# Mutating a minibinder against an L,D-transpeptidase

The target is an L,D-transpeptidase from Fructilactobacillus sanfranciscensis, of an enzyme family known for cross-linking bacterial cell walls. Its binding site consists mainly of strands and loops, mixing aromatic and polar side chains.

Target sequence: MNGKKVVDWKKTTAKKYVDLTNVPAKDLKIVVNQKHQTVNIYKNNKLVEQFLCSTGKRTKETATPVGTFAIEPEHGTWFYNAKPDVAEGARNFVSFKDHGVYLFHSVVMNQDNQPIMSRQGRLGHPNSHGCVQMSLPDNVYFYNTFSQPDKVGTKVVIEPFSK

Starting minibinder, 87 residues: METKEEIAVRAAREELGTDAEFVLAEIEEEDERTVVLFIYPEEQADVPDEDKEFVNVKLYDINLTGDWKVIGVMRSNRKSPFLSDII

The two are predicted to dock like this:
């Protein structure tokens, strides 16, 4: 935890949004810092955008895979897994590994596509089953940028907790 | 003799009330249960042109007796072969 304050999943955690829609994928890099739980976007090797996320819990079964991947074509506006032992969904997902398996997406949603209120206060800490979760506004920004077809192939680096 | 595909399509038509147009996209079998993936292009009539590749996907858990249970839904630009538990 960051100690004292619950991060509000309804609000941006960025200072401001930088419009990257016209930047070619080859000039962009997304770095997920697991130690600090941030999504970091570089343009021409210069950090231009940063906001909080939650990556996978630190177990073998739930960890977000460390390594270098890329934005994949698969994206969508919502999903819900109704299996009794899952019962979670998300909004605005963009794939980065295994074609729809590992995603950037919103904080988790119930069967009505509404935020699960009992999950408050975990954003900014490892808490997912492997995907990278973001606040609602940060997710909308990320989705509007990286669901674009010309952003497929943007490099995605998931750093280990030691870095 | 009715195939598993035909049983799944018939069960989906009964659940949806017969007016829906859909395409059976995928059937995965697990033990004695069948998971079925449908694509509903016509339900996207109000979708902006830029999103017309989006599909509504319902995943059904249909066993050989035709029991009908939704195990997940998604709206995406591509089908996923399986609804993942990685969230």
């Amino acid at each position: 935890m960051n100690g004292k304050k619950v991060v509000d999943w309804k609000k941006t955690t960025a200072k401001k949004y930088v419009d990257l829609t016209n930047v070619p994928a080859k000039d962009l890099k997304i770095v997920v810092n697991q130690k600090h739980q941030t999504v970091n976007i570089y343009k021409n090797n210069k950090l231009v955008e940063q906001f909080l996320c939650s990556t996978g819990k630190r177990t073998k079964e739930t960890a977000t895979p460390v390594g270098t991947f890329a934005i994949e074509p698969e994206h969508g506006t919502w999903f819900y897994n109704a299996k009794p032992d899952v019962a979670e969904g998300a909004r605005n997902f963009v794939s980065f590994k295994d074609h729809g398996v590992y995603l950037f997406h919103s904080v988790v949603m119930n069967q009505d596509n509404q935020p699960i209120m009992s999950r408050q206060g975990r954003l900014g800490h490892p808490n997912s089953h492997g995907c990278v979760q973001m606040s609602l506004p940060d997710n909308v920004y990320f989705y509007n940028t990286f669901s674009q077809p010309d952003k497929v192939g943007t490099k995605v680096v998931i750093e280990p907790f030691s870095k | 003799m009715e195939t598993k595909e035909e049983i799944a399509v018939r069960a989906a038509r009964e659940e949806l009330g017969t007016d829906a147009e859909f395409v059976l996209a995928e059937i995965e079998e697990e033990d004695e249960r069948t998971v079925v993936l449908f694509i509903y292009p016509e339900e996207q009539a109000d979708v902006p042109d830029e999103d017309k590749e989006f599909v509504n996907v319902k995943l059904y858990d249909i066993n050989l007796t035709g029991d009908w249970k939704v195990i997940g839904v998604m709206r995406s630009n591509r089908k996923s072969p399986f609804l993942s538990d990685i969230i």

All structures and effects here are computational: prediction, not an assay, decides each outcome.

Initially, the binder's fourth strand pairs with the target backbone between Thr77 and Ala82, while its C-terminal tail reaches target Val101, Tyr102 and Gly130. Each round mutates the working design, the best one so far.

## Round 1: S76A

The binder carrying S76A is predicted to underperform the starting design. Binder Ser76, on the fourth strand, rests against target Phe93. Alanine removes only its hydroxyl, yet no reliable binding pose emerges. That packing contact alone does not explain the loss, and serine stays.

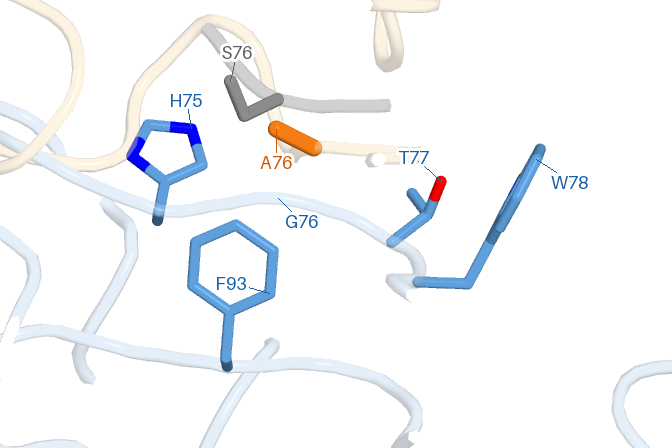
S76A overlaid on the earlier pose, with the old side chain gray, the new one orange, and target residues including Trp78 and Phe93 blue. In every panel, a dashed line is a polar contact in that particular model; only those that persist from model to model count as bonds in the text.

## Round 2: D85H and I87L

With D85H and I87L, the modelled complex weakens. In the binder's tail, Asp85 hydrogen-bonds to target Asn81 and forms a salt bridge with Lys83, while Ile87 lies against target Phe79 and Glu88. Histidine removes the negative charge and leucine moves a branch point. Either could explain the uncertain pose, and both are discarded.

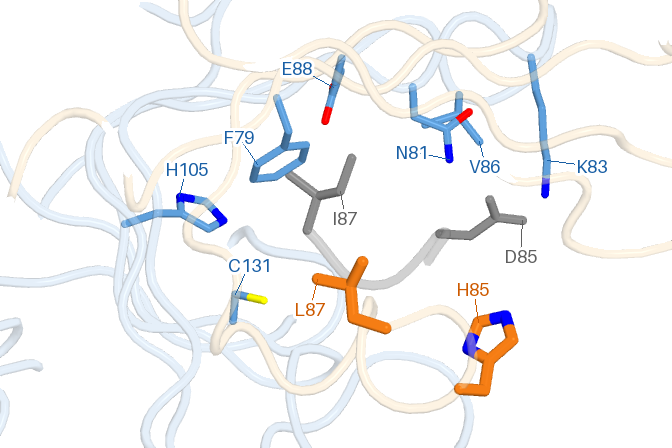
D85H and I87L overlaid on the earlier pose, near target Phe79, Asn81, Lys83 and Glu88.

## Round 3: R75T

Carrying R75T, the binder is predicted to bind more strongly. Arg75, on its fourth strand, pairs with the backbone of target Thr77 and Trp78. Threonine instead pairs with and leans against target His75, and the pose shifts.

Binder Ile71 loses its backbone bond to target Ala82, but Glu15, on the first helix, now hydrogen-bonds to target Thr77. Threonine suits strands well and may favor this new alignment. R75T enters the working design.

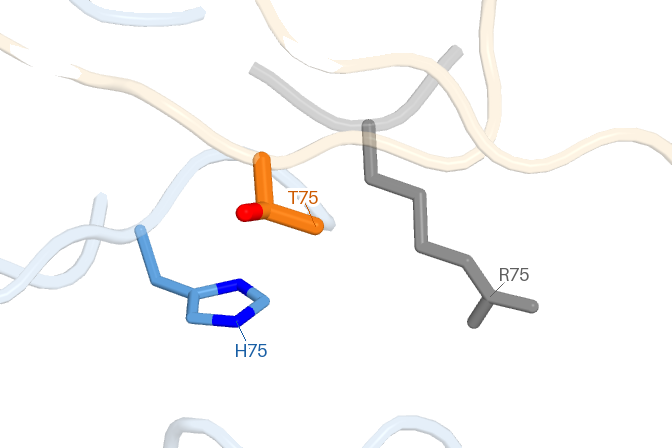
R75T beside target His75, with the old binder overlaid on the new pose.

## Round 4: E15G

The interface after E15G is predicted to be much less stable. Binder Glu15 touches target Thr77 and hydrogen-bonds to both its side chain and backbone. Glycine can offer no side-chain bonds and may also loosen the helix. The pose becomes unreliable, so glutamate stays.

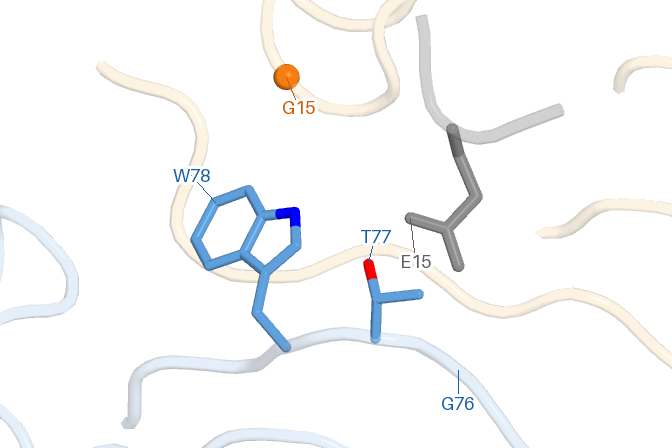
E15G overlaid on the earlier pose, near target Gly76, Thr77 and Trp78.

## Round 5: E15D and L83F

Once E15D and L83F are in the sequence, expected affinity is far lower. Aspartate keeps the charge of binder Glu15 but has less reach toward target Thr77. Phenylalanine enlarges Leu83, a tail residue that only grazes target Gly100. No dependable pose results, and neither mutation can be blamed alone. Both are dropped.

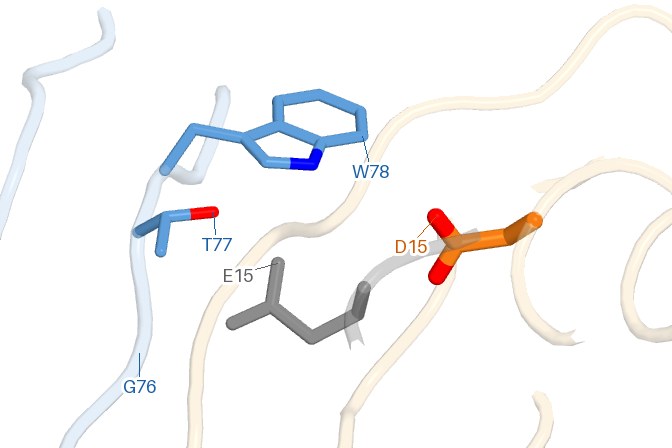
E15D overlaid on the earlier pose, near target Gly76, Thr77 and Trp78.

## Round 6: I87V

The binder carrying I87V roughly matches the working design in predicted binding. Its terminal Ile87 now only brushes target Asn81. The smaller valine settles against target Phe79 and Glu88 and bonds to the His129 backbone, while binder Pro81 leaves target Glu74. These changes may offset each other, and isoleucine stays.

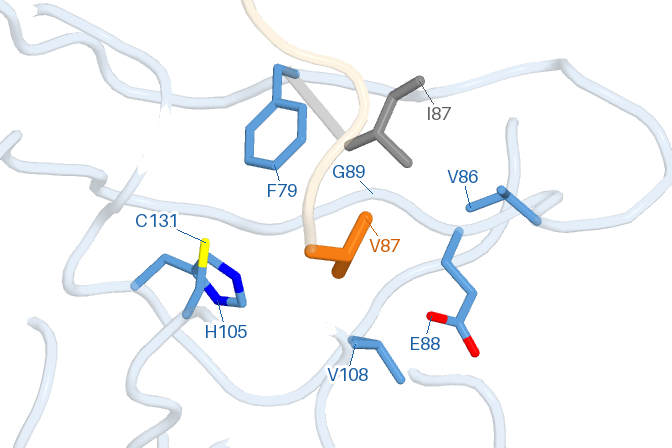
I87V near target Phe79, Glu88 and His105, with the old binder overlaid on the new pose.

## Round 7: D85E

Owing to D85E, the computed complex weakens sharply. Binder Asp85 forms a salt bridge with target Lys83. Glutamate keeps the charge and adds a methylene, yet yields no trustworthy pose. This suggests that the tail needs the right geometry as well as charge, and aspartate is retained.

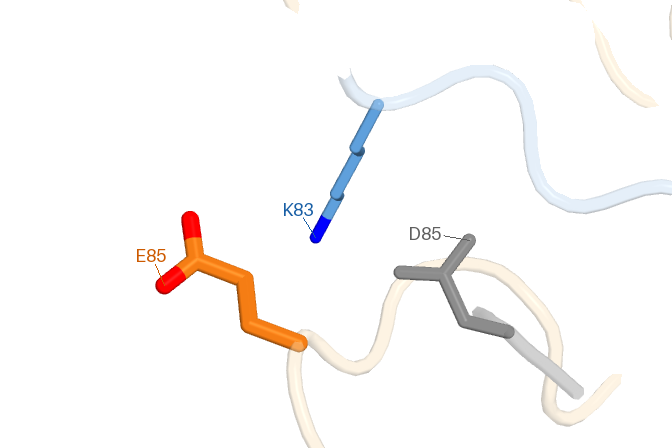
D85E overlaid on the earlier pose, beside target Lys83.

## Round 8: I87G

Carrying I87G, the binder is expected to bind about as well as before. Glycine replaces a faint touch on target Asn81 with a backbone bond to target Gly100, and binder Pro81 again leaves target Glu74. The terminal side chain apparently contributes little in this design, which remains unchanged.

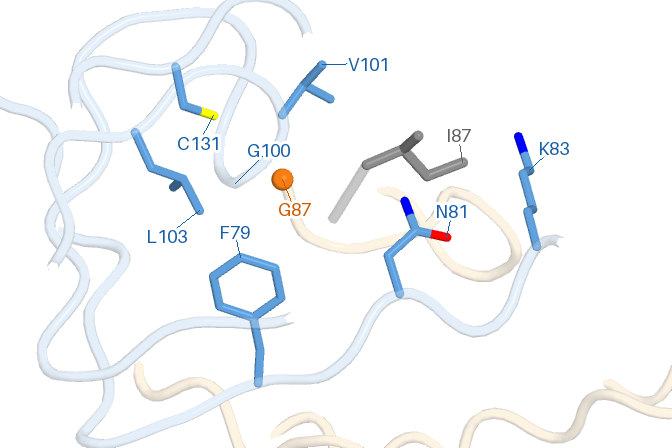
I87G among target residues including Asn81, Gly100 and Val101.

## Round 9: V70G

The modelled interface after V70G is far less stable. Val70, on the binder's fourth strand, sits against the ring of target Trp78. Glycine removes that hydrophobic contact and makes the strand more flexible, and either effect could account for the uncertain pose. Valine stays.

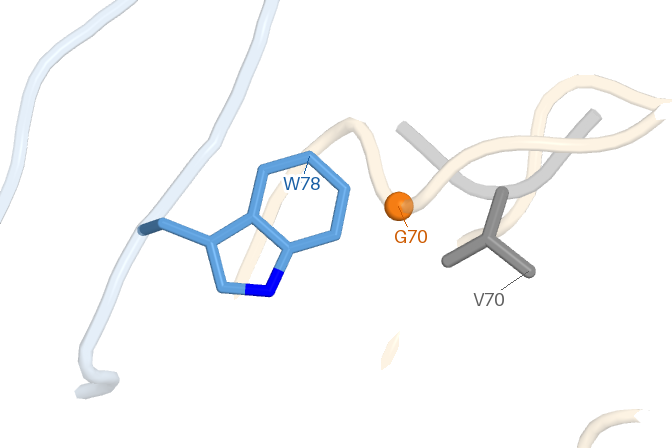
V70G overlaid on the earlier pose, beside target Trp78.

## Round 10: E15N

Once E15N is in the sequence, predicted affinity is lower. Asparagine still hydrogen-bonds to target Thr77, but loses glutamate's packing and its bond to the backbone. Binder Ser84 gains a bond to target Asn81, while binder Pro81 leaves target Glu74. Glutamate's length, charge or both seem to matter, so it is kept.

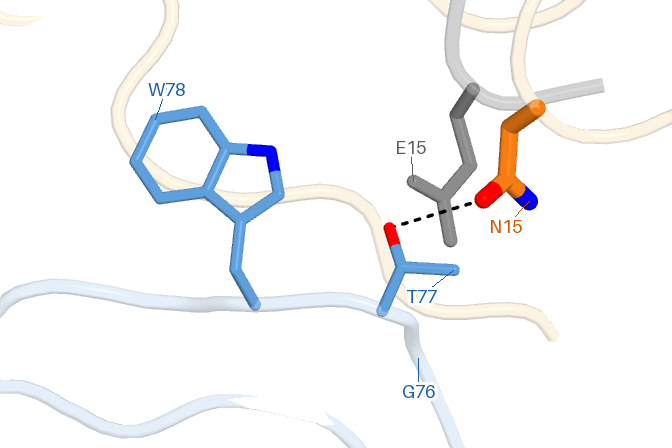
E15N near target Gly76, Thr77 and Trp78.

## Round 11: S84T

The binder carrying S84T is predicted to outperform the working design. Ser84, in its tail, has no consistent target contact, whereas threonine meets target Val101. The added methyl group plausibly suits this hydrophobic neighbor, outweighing the lost contact between binder Pro81 and target Glu74. S84T is carried forward.

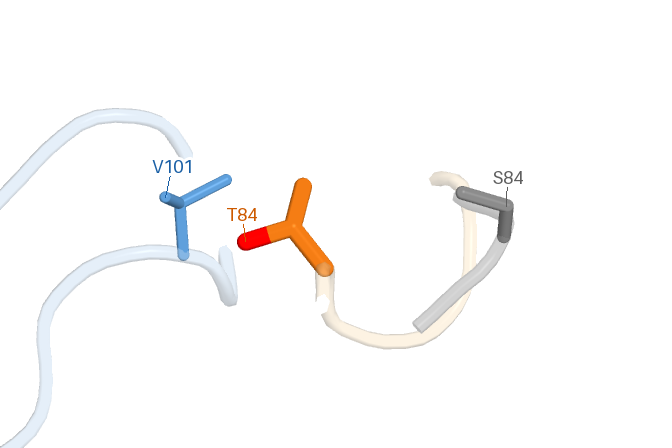
S84T beside target Val101, with the old binder overlaid on the new pose.

## Round 12: T84R

Owing to T84R, the modelled complex weakens greatly. A long, charged arginine replaces the compact threonine touching target Val101, and no reliable pose is found. Arginine is probably too bulky or too polar for this spot, so the binder keeps Thr84.

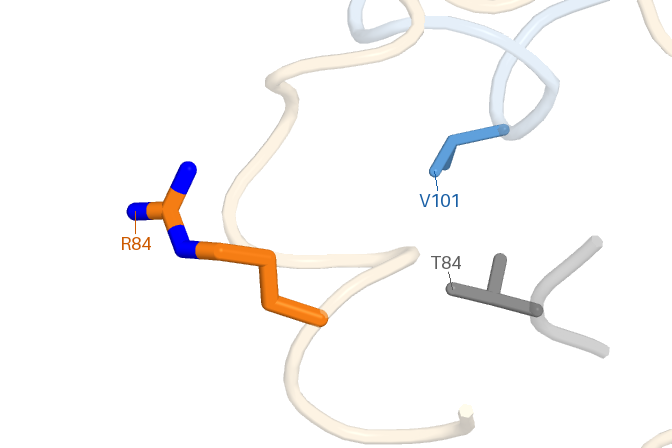
T84R overlaid on the earlier pose, beside target Val101.

## Round 13: V47A

Carrying V47A, the binder is predicted to bind more tightly. Neither valine nor alanine at this binder loop position makes lasting contact with the target, so the contacts do not explain the gain. V47A joins the working design.

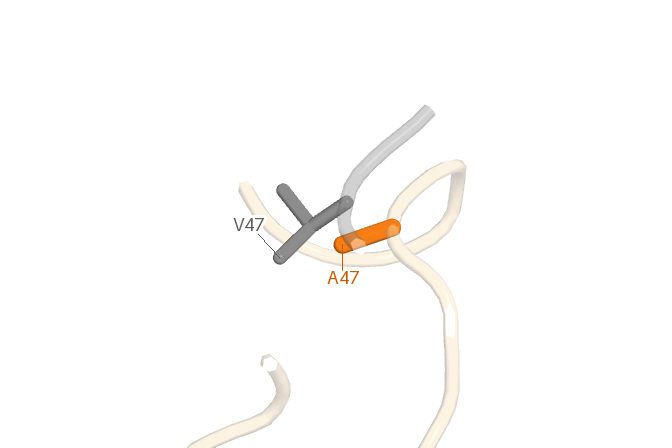
V47A, with no target residue close enough to be drawn.

## Round 14: I71E

The computed interface after I71E is more stable. Binder Ile71, on the fourth strand, pairs with the backbone of target Tyr80. Glutamate keeps that pairing, lies along target Tyr80 and Asn81, and hydrogen-bonds to the Ala82 backbone, which isoleucine's side chain cannot do.

In the tail, binder Phe82 gains contact with target Phe93 and binder Thr84 with target Asn81, although binder Leu83 leaves target Phe79. The benefit may therefore be spread across the interface. I71E is kept.

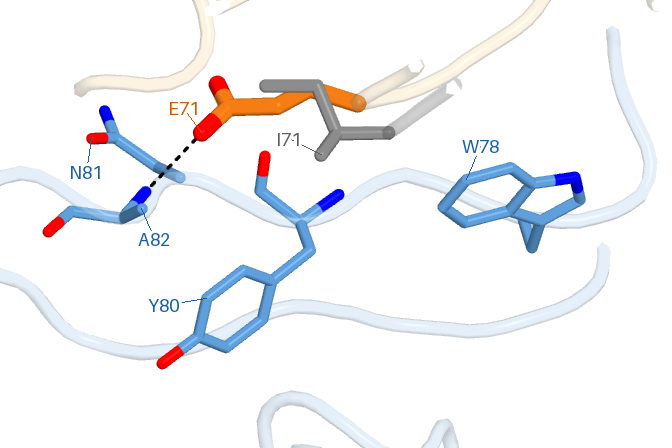
I71E near target Trp78, Tyr80, Asn81 and Ala82.

## Round 15: T75L

Once T75L is in the sequence, expected affinity is much lower. Binder Thr75 pairs with target His75, but leucine pairs with target Trp78, as the original arginine did. The pose shifts, and binder Glu15 trades its hydrogen bonds with target Thr77 for contact with Trp78. The His75 alignment again appears preferable, and threonine stays.

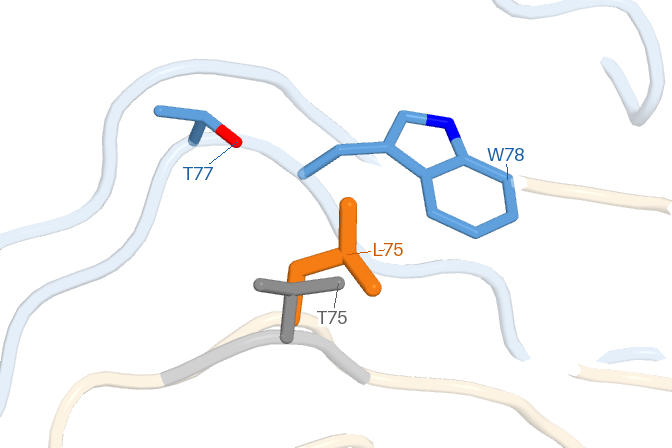
T75L near target Thr77 and Trp78, with the old binder overlaid on the new pose.

## Round 16: E71G and T75Q

The binder carrying E71G and T75Q outperforms the working design in predicted binding. Gly71 gives up glutamate's side-chain contacts but keeps the backbone bond to target Tyr80. Gln75 holds target His75 as threonine did, so that alignment does not require a branched side chain.

Binder Tyr60 now reaches target Asn81, and binder Ile62 meets target Ala82 and Pro84. Glycine may make room for them, but neither mutation is tested alone. Both are carried forward.

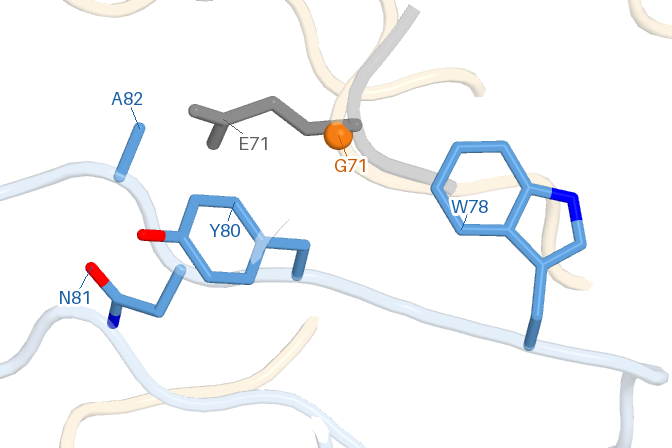
E71G near target Trp78, Tyr80, Asn81 and Ala82.

## Round 17: I62E

Owing to I62E, the modelled complex weakens substantially. Ile62, in a binder loop, covers the nonpolar target residues Ala82 and Pro84. Glutamate makes no stable contact, probably because its charge suits that patch poorly. The pose shifts and binder Glu15 loses target Thr77. Isoleucine stays.

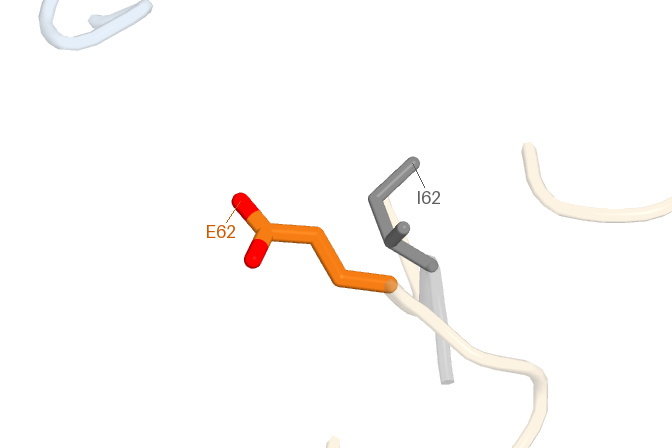
I62E with the old binder overlaid on the new pose and no target residue near enough to be drawn.

## The resulting design

The best design comes from round 16 and differs from the start by V47A, E71G, R75Q and S84T. Its interface is confidently modelled, and its predicted binding is far better than the starting design's.

Final sequence: METKEEIAVRAAREELGTDAEFVLAEIEEEDERTVVLFIYPEEQADAPDEDKEFVNVKLYDINLTGDWKVGGVMQSNRKSPFLTDII

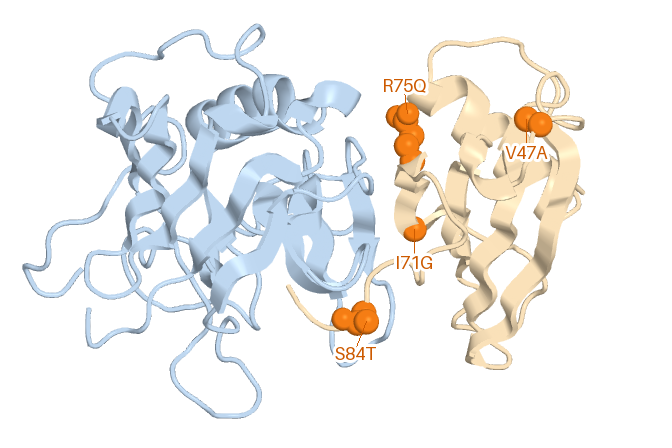
The final complex, with the target pale blue, the binder pale orange and side chains that differ from the start as orange spheres.

## What this target wants from a binder

The predictions favor a binder strand whose backbone pairs with target Tyr80 through position 71 and with target His75 through position 75. Threonine or glutamine at 75 supports this alignment, and glycine at 71 is compatible with it. On the binder's helix, Glu15 is preferred for hydrogen bonding to target Thr77.

They also favor hydrophobic side chains at binder position 70, against target Trp78, and at 62, against target Ala82 and Pro84. The tail does best with a compact Thr84 and a short, acidic Asp85, both ending up bonded to target Asn81. Binder Phe82 covers target Phe79 and Phe93, and binder Ile86 meets target Val101 and Tyr102, though neither is tested by mutation. Position 87 tolerates valine or glycine where tried.

The predictions disfavor shortening the binder's Glu15, stripping Val70, putting glutamate at 62 or 85, and placing arginine at 84 or alanine at 76. They also disfavor arginine or leucine at 75, both of which pair that position with target Trp78 instead of His75.